# Side-chain edits to a minibinder against a Bacillus Rha family regulator

The site on this Rha family transcriptional regulator, from the Bacillus cereus group, posed a problem of fit. Nonpolar side chains from its helices and strands lay among charged residues, so a binder had to cover the former without burying an unpaired charge. Every structure and binding effect described here is a computational prediction, not a measurement.

Target sequence: MSRLQAIQHPVSHLVFLEGNDLVTDSLTVADVFNKRHADVLKSIESLNCSKEFSERNFSLAEYKDAQQKIRPKYLLKRDGLMFWLWDIRVKELLK

Starting binder: EDEVFEFLRFIMENPPPADVDIENAERFREELRKRYRRVMRRIEREGLSERTRRLFRFVRSVFRLAMAFIEVFIEKKRKNEQ

Predicted structure:
């Protein structure tokens, strides 16, 4: 990468409205951070946060995979995503 | 390393969608861009070790998602205020 200065691609498609809430989903998170979706799901489910915080910030949803099977995903509100990022930062920075 | 931590802390402490108007959201967007450019320049100055490349990719990914939240929030606010 010859230039490390700026993101040149539009990014607005990574976030969408769910009712009145801005969310991303665990599939997008997996893609953006180059992680397996299953690993992202496990990391969300193993977060050390209260049940109330988790229920408010991570919502289960469904998607159809490439074989048309219904699979689970999470919708993440901003605060949930930020907590997840803070939690995984140690693994990313200490590798 | 300290610069990456400060970038992450800024994002966590300054979430734009909950309590800001369009002008404050646009200022936050510009501030986030300034902080991102500063962090990336610092990472480049420290060399291109394996650790530095991992930091670069992580910061870039965080920036992409944070910008997405800001851009969609601004768009939602503009529609609601039209």
């Amino acid at each position: 990468m010859s230039r490390l200065q700026a993101i040149q691609h539009p990014v607005s498609h990574l976030v969408f409205l769910e009712g009145n809430d801005l969310v991303t989903d665990s599939l997008t998170v997996a893609d953006v951070f180059n992680k397996r979706h299953a690993d992202v799901l496990k990391s969300i489910e193993s977060l050390n946060c209260s049940k109330e915080f988790s229920e408010r910030n991570f919502s289960l949803a469904e998607y159809k995979d490439a074989q048309q099977k219904i699979r689970p995903k999470y919708l993440l509100k901003r605060d949930g995503l930020m907590f997840w990022l803070w939690d995984i930062r140690v693994k990313e920075l200490l590798k | 390393e300290d610069e990456v931590f400060e970038f992450l802390r800024f994002i966590m402490e300054n979430p734009p969608p909950a309590d800001v108007d369009i002008e404050n959201a646009e200022r936050f967007r510009e501030e986030l861009r300034k902080r991102y450019r500063r962090v990336m320049r610092r990472i480049e100055r420290e060399g291109l070790s394996e650790r530095t490349r991992r930091l670069f990719r992580f910061v870039r990914s965080v920036f992409r998602l944070a910008m997405a939240f800001i851009e969609v929030f601004i768009e939602k606010k503009r529609k609601n205020e039209q």

The 82-residue binder laid helix 3 across the site, while helix 1 and the following loop met target R78, M82 and W86. All edits were to the binder. Each mutant was built on and compared with the template, the best design up to that point.

## Contacts along helices 3 and 1

The binder bearing F56M, F69V and V72I was predicted to underperform the template by a wide margin. No reliable complex emerged. In the template, binder F69 filled a pocket formed by target V15, L22, V23, T24, K77, R78 and L81, V72 lay beside it, and F56 made no lasting contact. Replacing the ring with a small valine was the likeliest cause, although it was not tested alone.

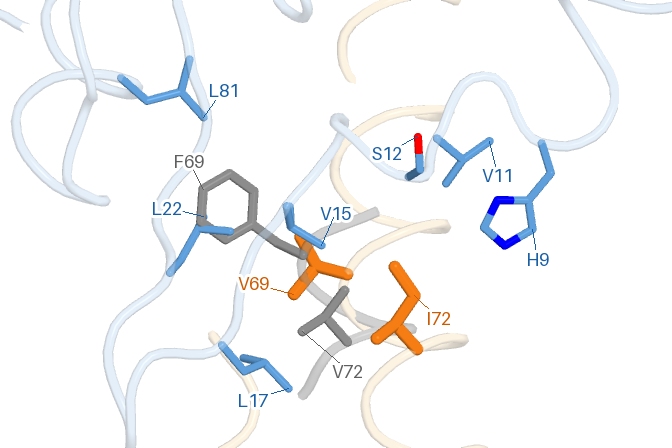
Binder edits F69V and V72I near target V15, L22 and L81, with old side chains in gray, new ones in orange and target residues in blue. These views use one predicted model apiece and draw its polar contacts as dashes; the description keeps to bonds found in a majority of the models.

For F58Y with V62L, the predicted verdict was a loss. On helix 3, the tyrosine kept target F33 and R89 and reached L93 but left I88 and E92, while L62 kept target L85 and lost F33. Binder L8 also came away from target W86 and R89. The added bulk may have unsettled this patch.

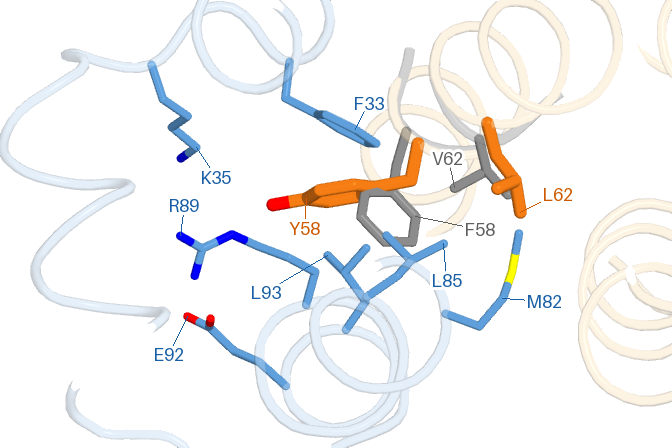
F58Y and V62L among target F33, L85, R89 and L93.

With L8M and R9K applied to helix 1, predicted binding was roughly maintained. The methionine retained target R89 but not W86, which R9 had only grazed and K9 no longer contacted steadily. Both edits preserved the character of the side chain, which may explain the tolerance. The template was kept.

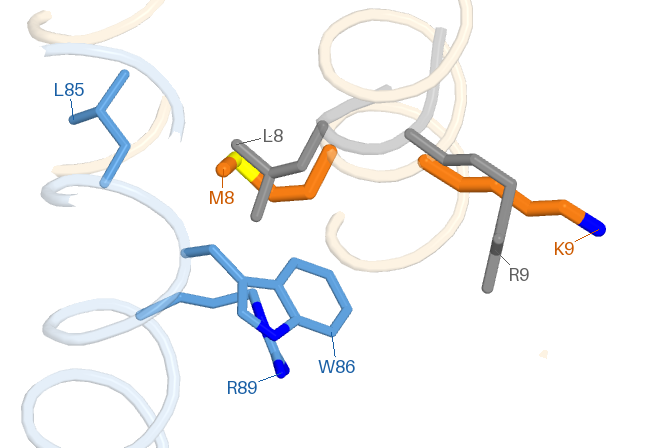
L8M and R9K beside target L85, W86 and R89.

Once M12E, F56A and F69L were in the sequence, expected affinity was lower. Of the pocket residues that binder F69 had touched, leucine reached only target V15. On helix 1, E12 kept target W86 but lost M82, and position 56 stayed off the interface. An underfilled pocket was a plausible cause, though the new charge may have contributed.

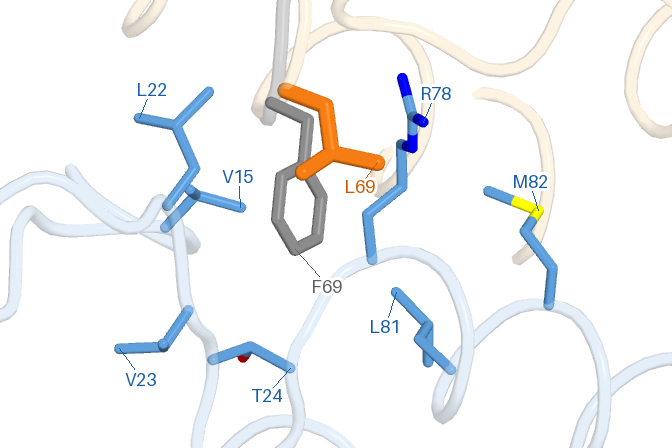
F69L in the pocket around target V15, L22, R78 and L81.

The modelled grip of the L48I, F69V and K76R mutant was far looser than the template's. It yielded no dependable placement on the target. Binder L48 had been a loop residue without steady contact, whereas K76 had touched target L17 and hydrogen-bonded to the backbone of N20. The two large losses so far shared F69V, strengthening the suspicion that valine was too small there.

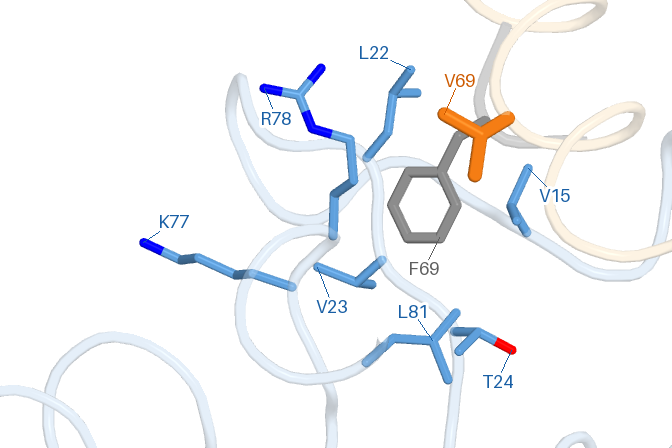
F69V with target V15, L22, T24, R78 and L81.

## The middle of helix 3

The binder bearing P16Q, S61A and V62L performed much like the template in prediction and was not adopted. Its Q16 still lay against target R78. A61 stayed on target V32 and F33 but, lacking a hydroxyl, lost the hydrogen bond to the V32 backbone, and L62 moved from target F33 and L85 to M82. That bond therefore looked dispensable, and suspicion for the earlier F58Y/V62L loss shifted toward the tyrosine.

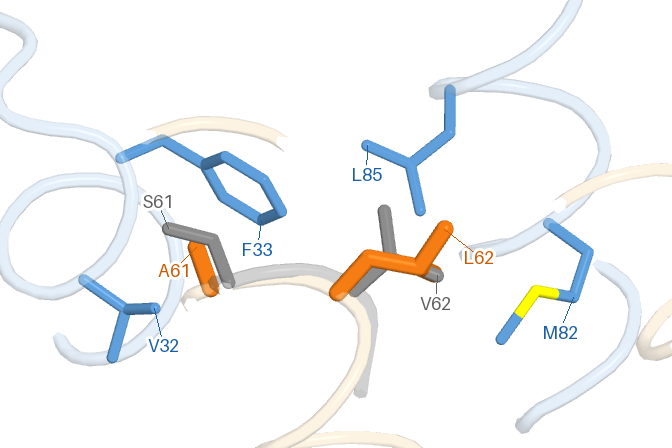
S61A and V62L near target V32, F33, M82 and L85.

The computed verdict on R60K with R64F was a loss. Position 60 had no steady contact in either form. Binder R64 had rested on target V11 and L14, but phenylalanine kept only V11, and binder L8 lost target W86 and R89. A long, flexible side chain with a charged tip may suit this edge better than a rigid ring.

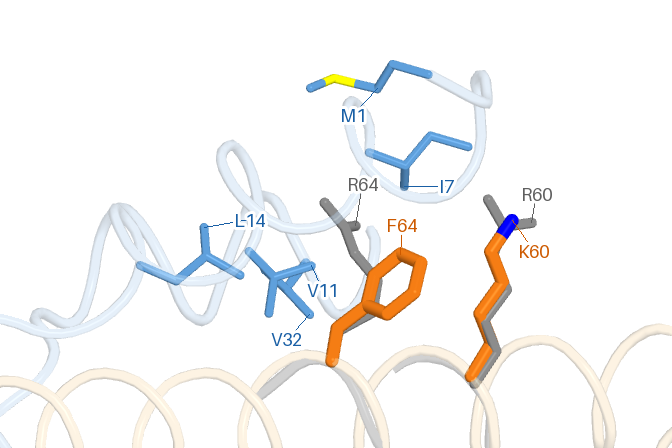
R64F and R60K near target V11, L14 and V32.

With A18W, Y36L and F58R applied, predicted binding was reduced. In the loop, W18 leaned on target R78, which alanine had hardly reached, while on helix 2, L36 lost the tyrosine's contact with target I7. Binder R58 kept target F33 and formed a salt bridge with E92, but gave up I88 and R89 and approached the like-charged K35. The ion pair apparently did not repay the lost packing and the repulsion.

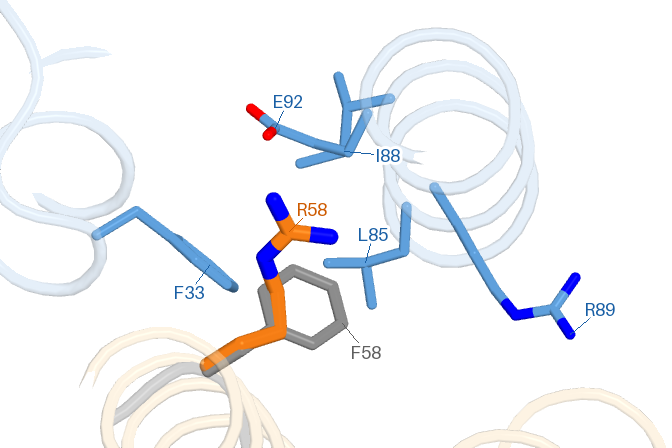
F58R among target F33, L85, I88, R89 and E92.

## The loop at target R78 and positions on helices 2 and 3

Once E3P and P15I were in the sequence, expected affinity was higher. Binder P15 had touched only target R78. Isoleucine extended that contact to the nonpolar M82, and its backbone hydrogen-bonded to R78. Position 3 made no steady contact before or after, so the loop offered the more direct explanation, though neither edit was isolated. Both were carried into the new template.

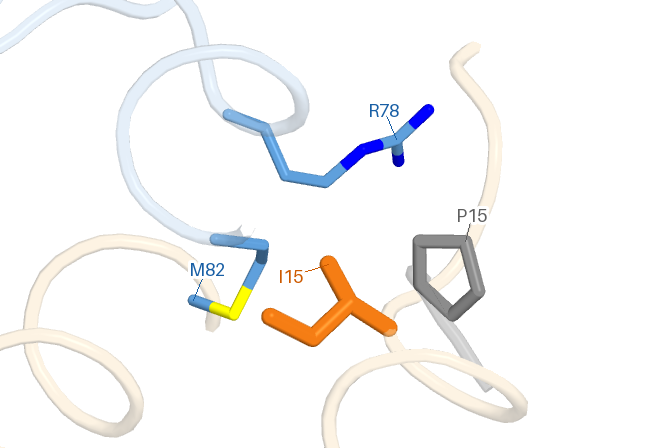
P15I beside target R78 and M82.

The modelled grip of the Y36F and V62A mutant was about as tight as the template's. Binder F36 touched target I7, which Y36 no longer did in this template. A62 kept target L85 but lost F33, and binder I15 lost its hydrogen bond. Position 62 seemed to tolerate a smaller nonpolar residue, but the edits were not retained.

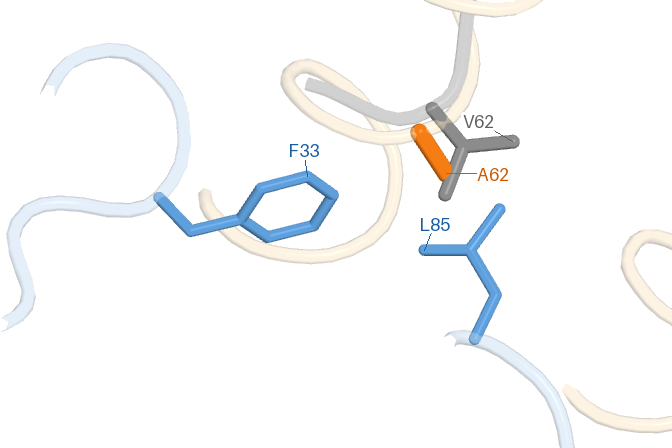
V62A beside target F33 and L85.

The binder bearing I15E and V72Y was predicted to perform like the template, which stayed in place. Its E15 kept target R78 but lost M82 and the hydrogen bond, and sat near the like-charged D79. Y72 added target L17 to V15 and L22, while binder F73 and K76 lost their contacts. Either these changes offset one another, or a nonpolar residue at 15 mattered less than the earlier gain had suggested.

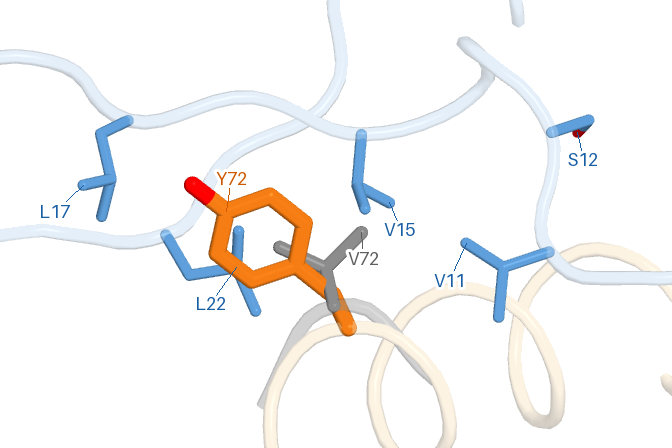
V72Y near target V15, L17 and L22.

## The pocket beside the target's strands

For R54Q, F69E and K76S, the predicted verdict was a heavy loss. The mutant could not be placed on the target with confidence. In the template, binder R54 and K76 had hydrogen-bonded to the target backbone at K95 and N20, respectively. Both were shortened, but the likelier problem was a carboxylate replacing the ring among target V15, L22, V23 and L81, where shedding water would be costly.

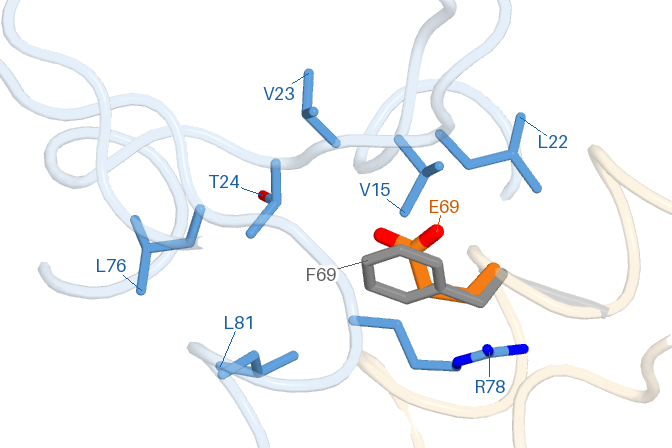
F69E laid onto the template's pose, with target V15, L22, V23, R78 and L81.

With Y36T and F69Y applied, predicted binding was essentially maintained. Position 36 had no steady contact in either form. Binder Y69 preserved the phenylalanine's packing, added target K77 and hydrogen-bonded to the backbone of target T24 and L76. The pocket thus appeared to accept another aromatic ring, but the new bonds brought no clear benefit and the template was unchanged.

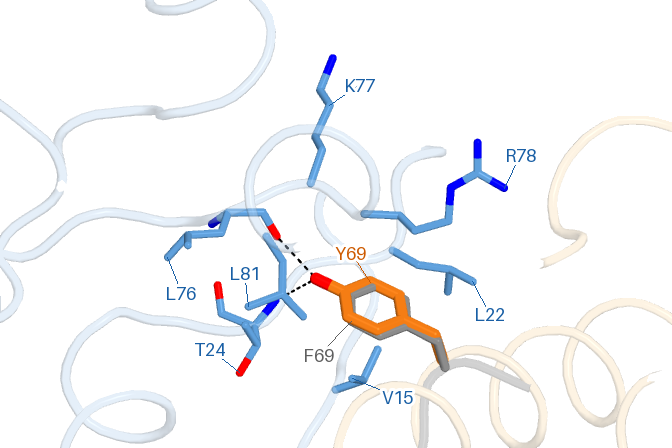
F69Y among target V15, L22, T24, L76 and R78.

Once R9Q, F69Y and F73L were in the sequence, expected affinity was about the same. Binder Q9 still only brushed target W86, and L73 took over the contact with target L22. This time Y69 touched only target L22 and R78, without the hydrogen bonds. The contacts did not explain why so much lost packing cost so little. These edits were also set aside.

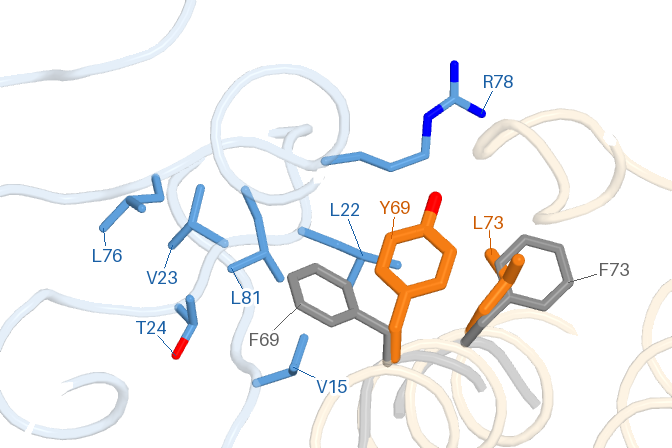
F69Y and F73L near target V15, L22, R78 and L81.

## Helix 1 and the flanks of helix 3

The modelled grip of the L8M, M12R and L55G mutant was tighter than the template's. Binder M8 lay on target L85 and W86, where leucine had met W86 and R89. R12 kept target W86 but left M82, and G55 gave up target L93. Arginine can lie favorably against a tryptophan ring, which might explain why it appeared in a gain and glutamate in a loss. However, L8M had been neutral alongside R9K, and no edit could be credited alone. All three entered the template.

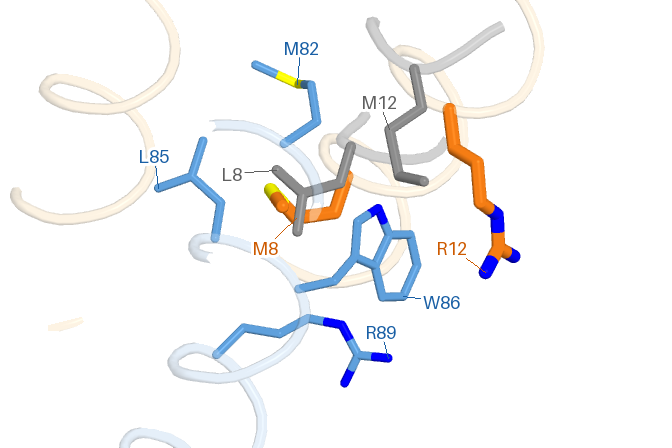
L8M and M12R near target M82, L85, W86 and R89.

The binder bearing V62A and V72A was predicted to match the template, and did not replace it. A62 kept target L85 but not F33, and A72 kept target V15 and L22 but not S12. Binder F73 also lost target L22. Neither valine's extra bulk seemed essential.

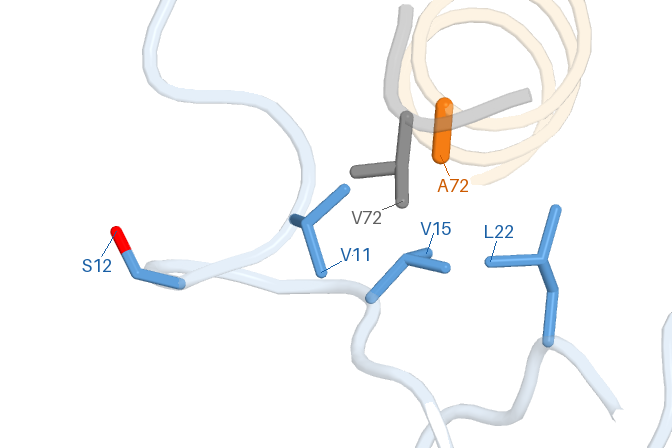
V72A near target S12, V15 and L22.

The computed verdict on P16G with S61R was neutral. Binder R61 reproduced the serine's packing on target V32 and F33 and its hydrogen bond to the V32 backbone. G16 lost the proline's backbone bond to target R78, but binder I15 regained one and D19 formed a salt bridge there. The loop appeared to trade one set of polar contacts for another, and the template was retained.

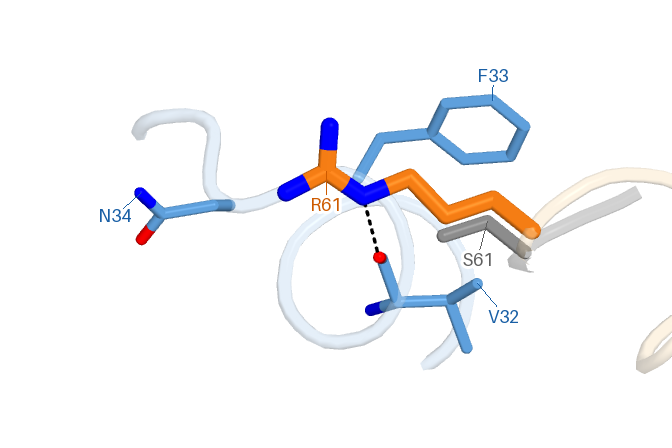
S61R beside target V32, F33 and N34.

## What the target wants from a binder

The best design carried E3P, L8M, M12R, P15I and L55G. It was predicted to bind far better than the starting design, with a confidently modelled interface.

Final binder: EDPVFEFMRFIRENIPPADVDIENAERFREELRKRYRRVMRRIEREGLSERTRRGFRFVRSVFRLAMAFIEVFIEKKRKNEQ

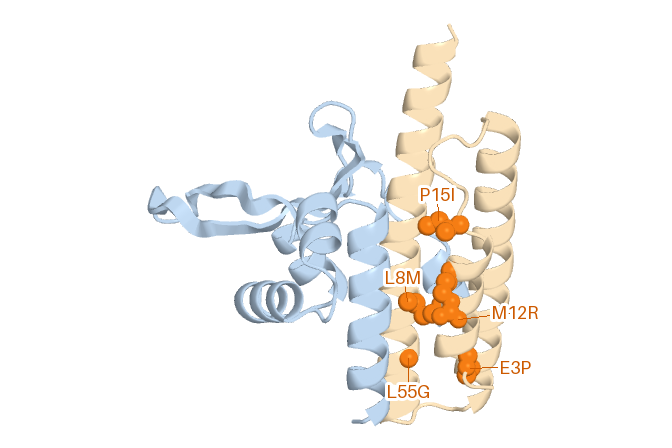
The final complex, with the target in pale blue, the binder in pale orange and the side chains that differ from the start as orange spheres.

Because edits came in groups, the preferences at single positions remained inferences. The predictions most consistently favored an aromatic ring, phenylalanine or tyrosine, at binder position 69, in the pocket around target V15, L22 and L81. They also favored phenylalanine at 58, against target F33 and I88, and arginine at 64, over target V11 and L14. The nonpolar binder residues L65 and A68 packed in the same stretch but were never varied.

On the other side of the interface, the predictions favored methionine at binder position 8 and arginine at 12, together against target W86. Isoleucine at 15 sat well beside target R78 and M82, although glutamate was tolerated. Binder positions 61, 62 and 72 accepted side chains of quite different sizes.

The predictions argued against valine, leucine or glutamate at 69, tyrosine or arginine at 58, phenylalanine at 64 and, less clearly, glutamate at 12. Added hydrogen bonds or salt bridges did not reliably improve predicted binding, and keeping the ring in its pocket appeared to matter more.